# Designing a minibinder against a DUF2267 protein

The target is a DUF2267 domain-containing protein from an unclassified Brevundimonas.

Target sequence: MSETQLPIAGLIKIACIRSGLDADTVTRILTFALGLVDRHAAPEAARRLYDAVPGSEALARSPAAGPQKSGGGLFSGIMRGAAGLSGPAISEAMGAADALKKDGVDRDTLSRTLKATRRAVEFKTGHDFVGDALKTIPGVGKLMGAD

Starting binder: SRKPTKDELYYMLAYYLDKLDEADEMERRGRAAGADTPEFMRAVEARQRPIRAKLAELNRELDAA

Predicted starting complex, target first:
């Protein structure tokens, strides 16, 4: 029952300031995360997030939010599955992280940026809507944001 | 007498969220090391309290902007 919202433009600005990343890079990070939520989170949790962060649903459903392929192609995908990394959400999260690493965003920076984003939403809106949505995606909550 | 712009409020909010995260990290490290005495916890809370107060003020200003 939050009466306060954080528009997506404000979230992007806060994340840029806190991460030192440029707006295009932060937008890519958030767009990948929102796409993952849209495809795999419980619908009610995603809806609450979209309501709390005006503009986030449009990003989540944009073409840029689509699933990203992991590096390596078919053989790498087979080895990843054989290693017990399974489920479409985990595969997509790893693909997004790989794509961002090619743009110079290492795993630590990605993790800190997403955590900073999650904290900004929680503080401004009064509730951890990002965390709630991620918790409904099997395995992904740990990969996309600490705790 | 000039009111901060919405962009300036977001900038200040980001700054104080960083300060709060630093204090929260100090708390987390102290607890993990078993160094979270009552004196330590009072010092952590003394750092966090003014940061939280400033964040609450900024939040109200953003809501009014």
């Amino acid at each position: 029952m939050s009466e306060t919202q954080l528009p997506i433009a404000g979230l992007i600005k806060i994340a840029c300031i806190r991460s030192g990343l440029d707006a295009d890079t932060v937008t890519r990070i958030l767009t990948f995360a929102l796409g993952l939520v849209d495809r795999h989170a419980a619908p009610e949790a995603a809806r609450r997030l979209y309501d709390a962060v005006p503009g986030s649903e449009a990003l989540a459903r944009s073409p840029a939010a689509g699933p990203q392929k992991s590096g390596g192609g078919l053989f790498s995908g087979i080895m990843r599955g054989a290693a017990g990394l399974s489920g479409p959400a985990i595969s997509e999260a790893m693909g997004a992280a790989d794509a961002l690493k090619k743009d110079g965003v290492d795993r630590d920076t990605l993790s800190r940026t997403l955590k900073a984003t999650r904290r900004a939403v929680e503080f401004k809106t009064g509730h951890d809507f990002v965390g709630d949505a991620l918790k409904t995606i099997p395995g992904v909550g740990k990969l996309m944001g600490a705790d | 007498s000039r009111k901060p712009t919405k962009d300036e409020l977001y900038y200040m909010l980001a700054y104080y969220l960083d300060k709060l995260d630093e204090a929260d990290e100090m708390e987390r490290r102290g607890r993990a090391a078993g160094a979270d005495t009552p004196e330590f916890m009072r010092a952590v809370e003394a750092r966090q309290r003014p940061i939280r107060a400033k964040l609450a003020e900024l939040n109200r200003e953003l809501d009014a902007a």

Every structure here is a prediction, and every effect on binding is a computed judgment of the modelled interface, with nothing measured.

## 1. A14->P and L55->S

We begin with A14->P in the binder's first helix and L55->S in its second, and the variant scores far below the starting design. In that parent, A14 rests against the target's I17 and R18, and L55 against its F123. The variant has no reliable predicted placement. Proline can disrupt a helix and serine gives up a hydrophobic contact, so either edit could be responsible.

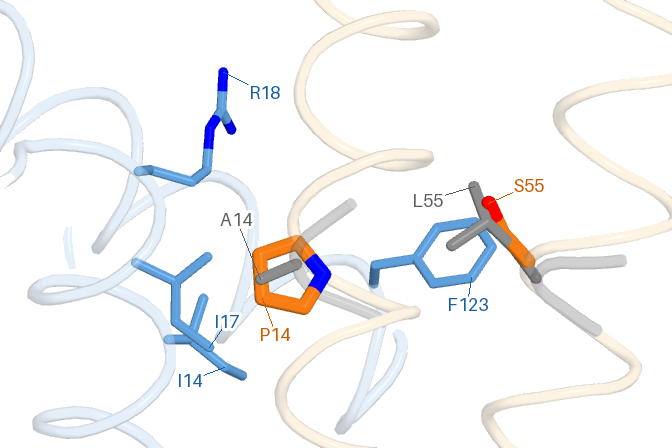
A14->P and L55->S near the target's I14, I17, R18 and F123, with old side chains in gray, new ones in orange and target residues in blue. In every panel, a dashed line is a polar contact in that particular model; some don't hold up in repeat predictions, and the text doesn't count them.

## 2. A14->S and N59->A

Next come A14->S and N59->A, which together rank higher than the parent. Serine keeps alanine's contacts with the target's I17 and R18. On the second helix, N59 touches the target's F123 and K124 and hydrogen bonds to K124, while alanine keeps only the packing against K124. So the design improves while losing a hydrogen bond, perhaps because alanine is compact and suits a helix. Both edits carry forward.

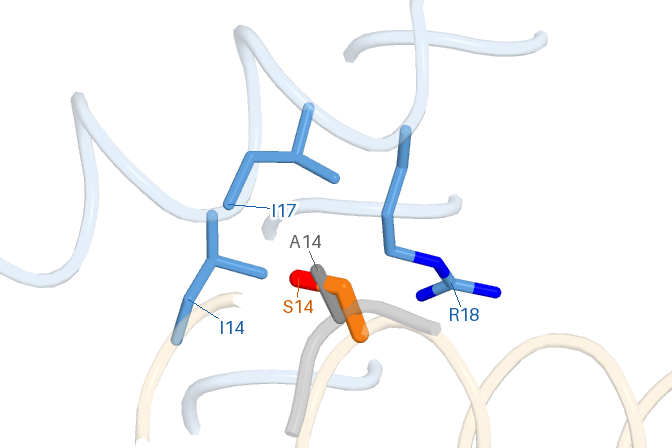
A14->S beside the target's I14, I17 and R18.

## 3. S14->A

Now we undo one of those edits with S14->A, and the design scores level with the parent. Both small side chains fit against the target's I17 and R18. The hydroxyl seems to add little, which points to N59->A as the source of the previous gain. The parent keeps S14.

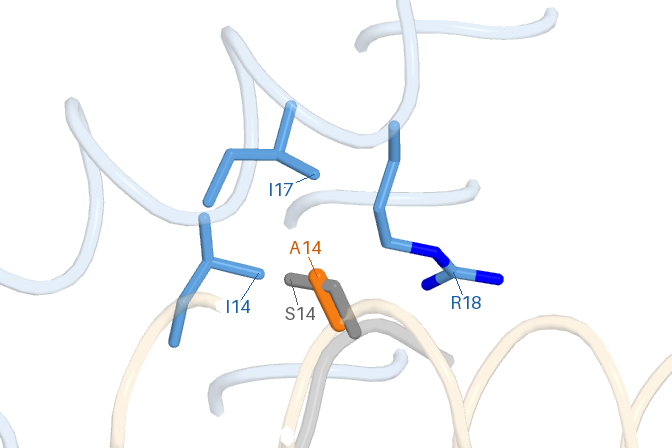
S14->A beside the target's I14, I17 and R18.

## 4. Y10->F and L13->E

With Y10->F and L13->E, both on the first helix, the design ranks much lower. The parent's Y10 lies across the target's G10, K13 and I14, and its L13 also meets I14. The variant cannot be placed with confidence. A charge beside that hydrophobic isoleucine is a plausible cause, though the missing tyrosine hydroxyl may matter too.

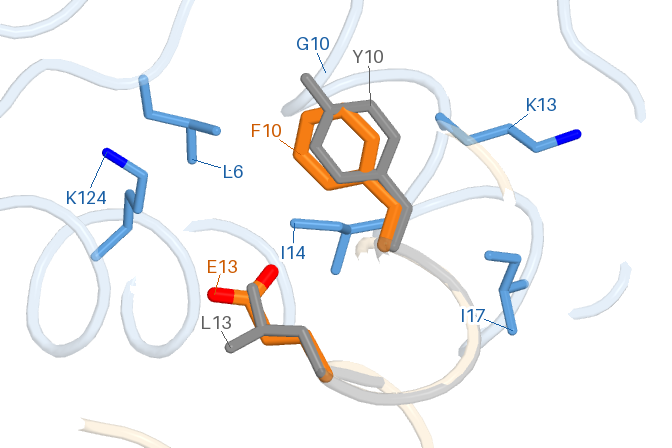
Y10->F and L13->E laid onto the parent's pose, near the target's G10, K13, I14 and I17.

## 5. S14->D and A59->T

The pair S14->D and A59->T scores well below the parent. The original contacts, S14 with the target's I17 and R18 and A59 with its K124, give way to an uncertain pose. You might expect aspartate to welcome a nearby arginine, but it would also bring a charge up against I17. Threonine, meanwhile, adds a branch that helices tend to dislike. We cannot separate the two effects.

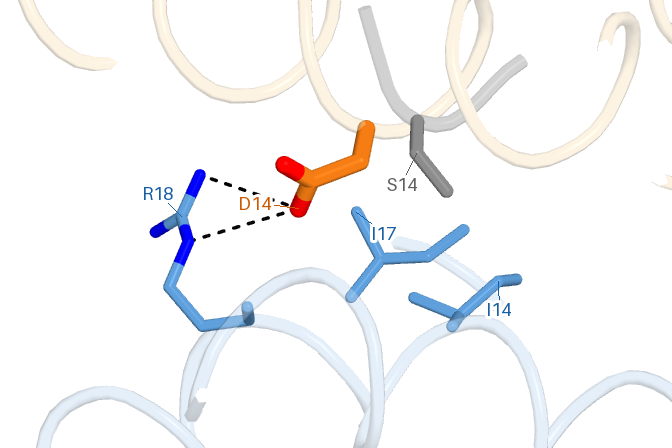
S14->D beside the target's I14, I17 and R18.

## 6. L17->R and D24->N

Further along the first helix, L17->R with D24->N ranks far lower. In the parent, L17 nestles among the target's R18, A120 and F123, and D24 forms a salt bridge with its R119. No dependable complex emerges for the variant. Adding a positive charge and removing a negative one probably both sit badly with this arginine-bearing surface.

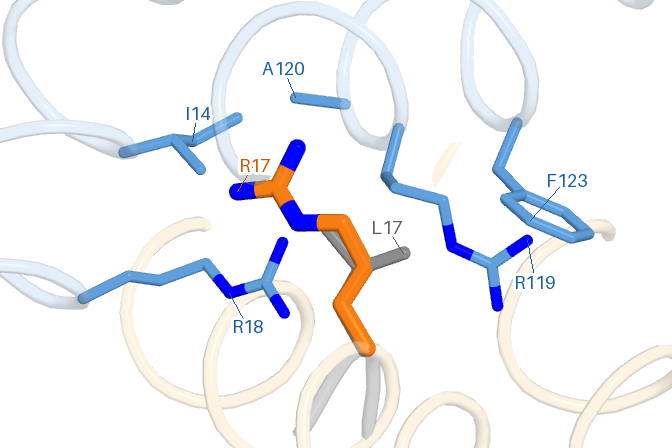
L17->R laid onto the parent's pose, near the target's R18, R119, A120 and F123.

## 7. D63->Y

Here is a single edit, D63->Y, and it scores far below the parent. D63, near the end of the second helix, forms a salt bridge with the target's K124. With tyrosine there, the prediction no longer settles on a convincing arrangement. The likely lesson is that this lysine needs an acidic partner, and an aromatic ring is a poor substitute.

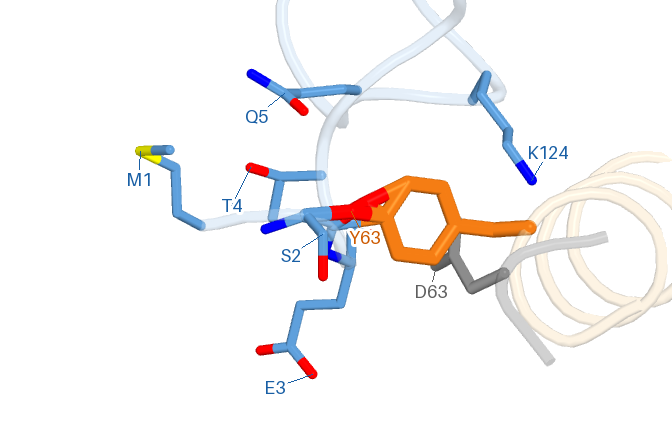
D63->Y near the target's K124 and its N-terminal residues M1 to Q5.

## 8. Y11->L

Y11->L leaves the ranking essentially unchanged. On the first helix, tyrosine and leucine each lean on the target's I17. That suggests a hydrophobic surface is enough here, with no special need for the ring or its hydroxyl. Y11 stays in the parent.

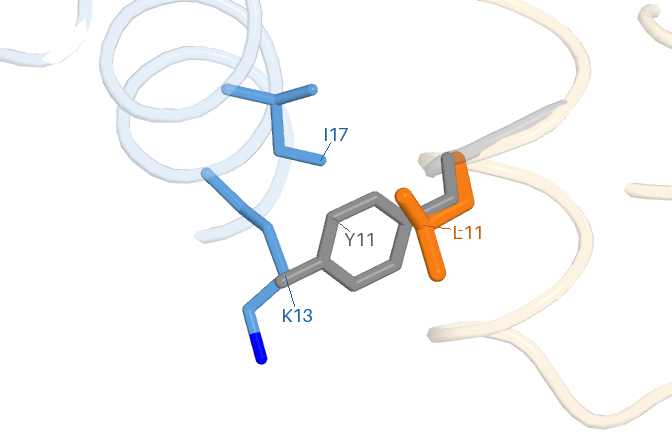
Y11->L beside the target's K13 and I17.

## 9. L17->K and D21->G

Combine L17->K with D21->G, and the design ranks much lower. The parent's L17 touches the target's R18, A120 and F123, while D21, a helical turn away, makes salt bridges to both R18 and R119. The variant's position on the target is unresolved. Lysine may be repelled by those arginines, and glycine both removes their partner and tends to loosen a helix.

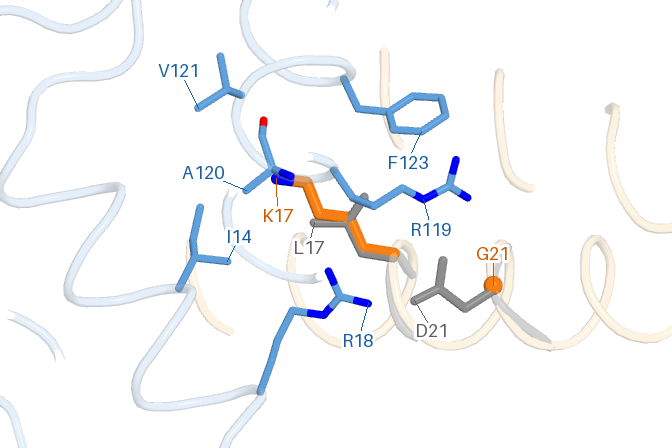
L17->K and D21->G laid onto the parent's pose, near the target's R18, R119, A120 and F123.

## 10. L13->I

The conservative edit L13->I scores above the parent. Leucine sits against the target's I14, whereas isoleucine only grazes it, so the contacts do not explain the gain. The side chain stays hydrophobic and changes only in shape. I13 joins S14 and A59 in the new parent.

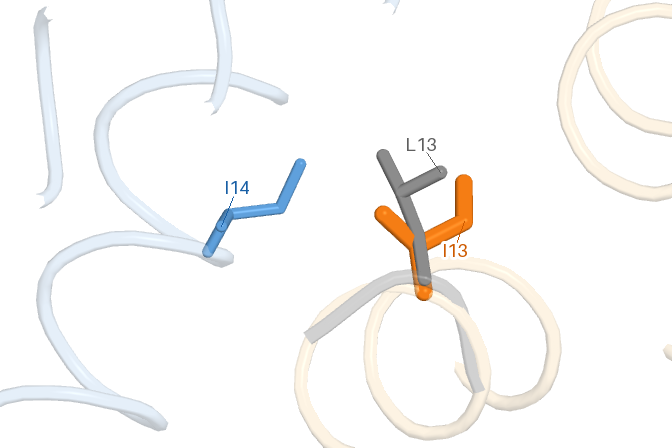
L13->I beside the target's I14.

## 11. L17->V and L20->Q

For L17->V with L20->Q, the score lands far below the parent's. These first-helix leucines both touch the target's F123, and L17 also reaches R18 and A120. The variant yields no trustworthy docked structure. Shortening one side chain and making the other polar may strip too much hydrophobic cover from F123.

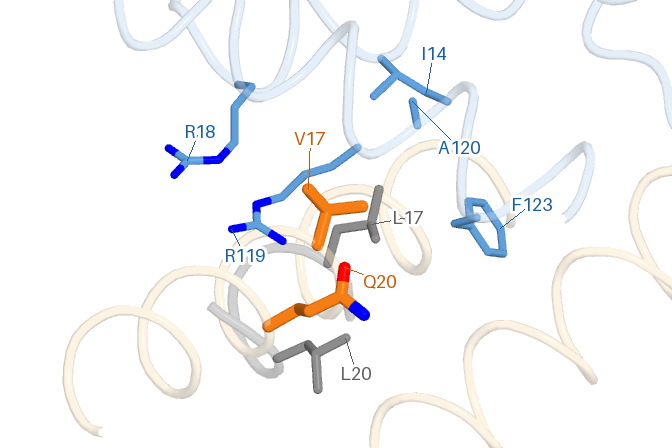
L17->V and L20->Q near the target's I14, R18, R119, A120 and F123.

## 12. A59->L

Back on the second helix, A59->L ranks far lower. Alanine touches only the target's K124, while leucine touches both K124 and F123, as the original asparagine does. Notice that extra contact need not help. A larger side chain here may hold the helix away from its best fit.

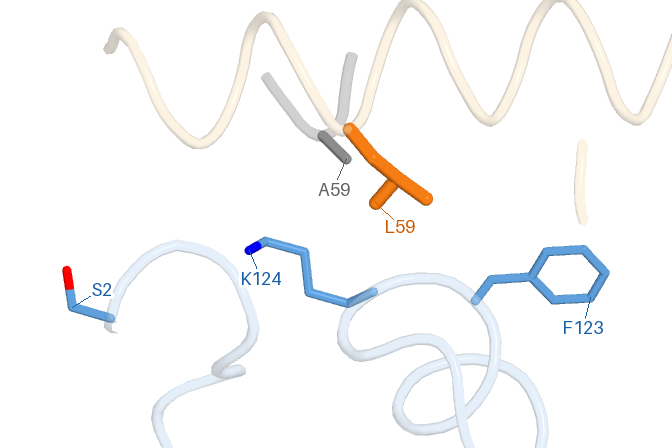
A59->L near the target's S2, F123 and K124.

## 13. D24->Q and D63->Y

Together, D24->Q and D63->Y score well below the parent. The binder's salt bridge from position 24 to the target's R119 becomes a hydrogen bond. At position 63, the salt bridge to K124 disappears, and tyrosine lies against the target's S2 and E3 instead. Since D63->Y alone causes a large drop in step 7, we cannot tell what D24->Q costs.

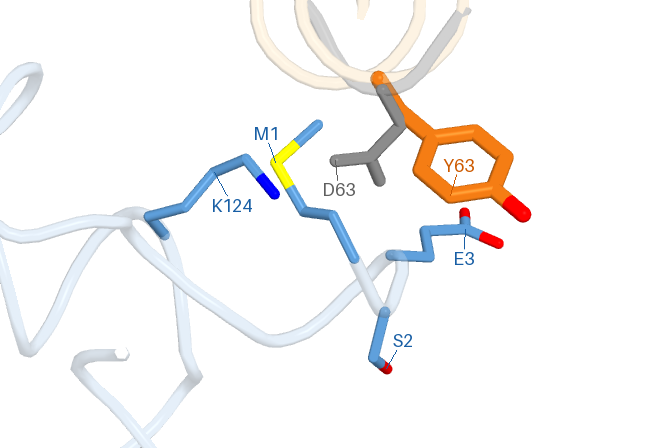
D63->Y near the target's M1, S2, E3 and K124.

## 14. L62->I

With L62->I, the design ranks about even with the parent. Either side chain on the second helix rests against the target's K124. Lysine has a long hydrocarbon stem, and both shapes appear to cover it adequately. The parent retains L62.

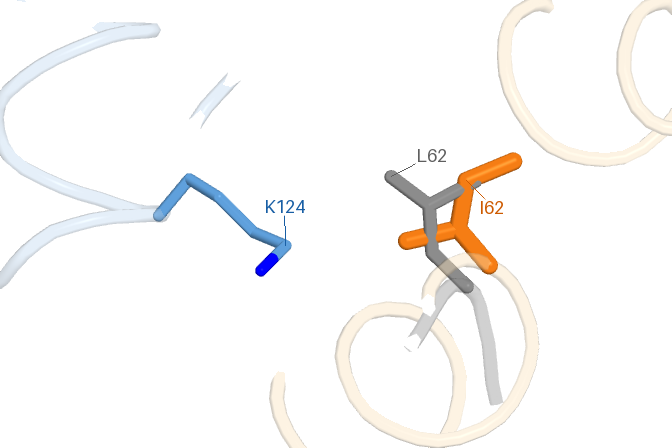
L62->I beside the target's K124.

## 15. Y10->F and A59->P

Y10->F paired with A59->P scores below the parent. Phenylalanine preserves tyrosine's contacts with the target's G10, K13 and I14. Proline keeps alanine's contact with K124 and adds F123. It is the likelier culprit, since it can strain the second helix, but this pairing does not clear phenylalanine.

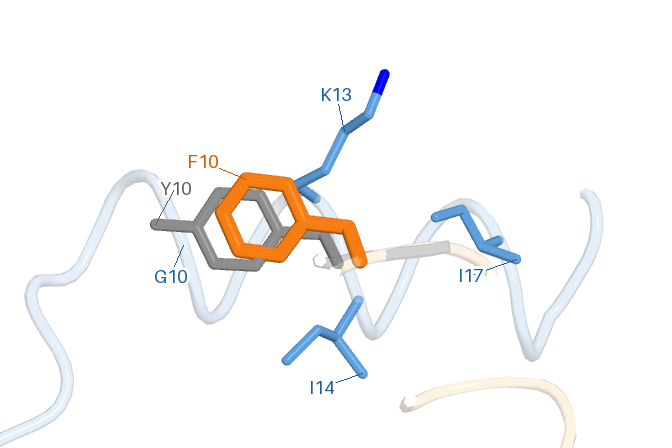
Y10->F beside the target's G10, K13, I14 and I17.

## 16. L17->V

On its own, L17->V ranks far lower than the parent. Leucine spans the target's R18, A120 and F123, and with valine the predicted pose becomes unreliable. This edit could therefore account for the drop in step 11 by itself. Being hydrophobic is apparently not enough: the site seems to need leucine's reach and shape as well.

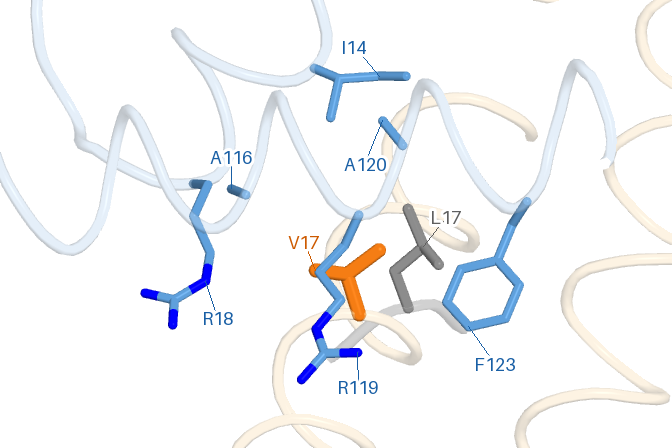
L17->V near the target's I14, R18, A116, R119, A120 and F123.

## 17. L20->Y and E25->D

Now take L20->Y with E25->D, both on the first helix, which scores above the parent. Where leucine meets only the target's F123, tyrosine meets F123 and R119, and an aromatic ring suits both neighbors. The binder's L17 also gains a hydrogen bond, involving the backbone, with the target's R18. Position 25 has no consistent target contact before or after, so tyrosine is the likelier contributor, though it is not tested alone. Both edits carry forward.

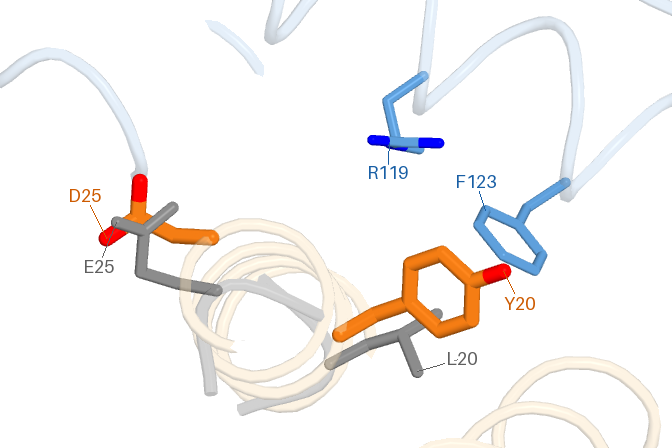
L20->Y and E25->D, with the target's R119 and F123.

## 18. Y11->L

We revisit Y11->L in this updated parent, and the two score about the same. Leucine again takes over tyrosine's contact with the target's I17. Elsewhere, the binder's D7 gains a salt bridge to K13, its D21 gains packing against R119, and its D63 loses touch with E3. These shifts bring no clear advantage, so Y11 remains.

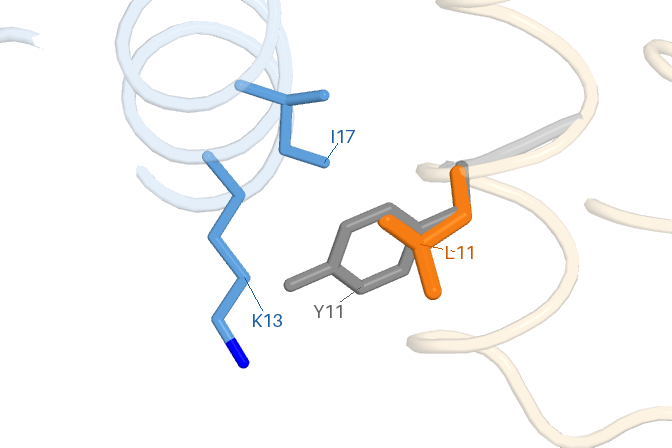
Y11->L next to the target's K13 and I17.

## What this target wants

The best design is the one from step 17, carrying L13->I, A14->S, L20->Y, E25->D and N59->A. It ranks far higher than the starting design, and its interface is predicted with confidence.

Final binder: SRKPTKDELYYMISYYLDKYDEADDMERRGRAAGADTPEFMRAVEARQRPIRAKLAELARELDAA

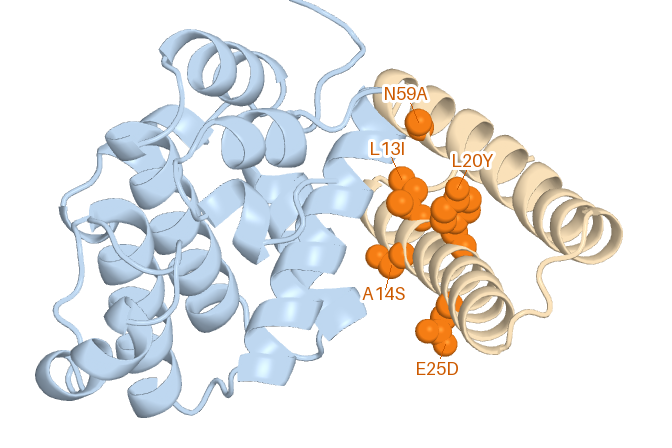
The final complex, with the target in pale blue, the binder in pale orange and the side chains that differ from the start as orange spheres.

The predictions favor a hydrophobic center with acidic residues around it. On the binder's first helix, L17 fits among the target's R18, A120 and F123, and every variant replacing it ranks far lower. Beside it, Y20 covers R119 and F123, with the second helix's R52 and L55 also meeting F123. The binder's Y10 lies over the target's G10, K13 and I14. Isoleucine is preferred to leucine at binder position 13, while position 11 accepts tyrosine or leucine, and position 14 a small alanine or serine.

Around that center, the modelled binder pairs D18 with the target's R18, D21 with R18 and R119, D24 with R119, and D63 with K124. Of these acids, only D63 is tested alone, and it is favored over tyrosine despite lying near the target's negatively charged E3. The target's K124 also takes a small alanine at binder position 59 and either leucine or isoleucine at 62.

The predictions argue most directly against shortening L17, adding bulk at position 59 and trading D63 for tyrosine. With less certainty, because those edits come in pairs, they also disfavor prolines in the helices, charges at binder positions 13, 14 and 17, and removing the acids that face the target's arginines.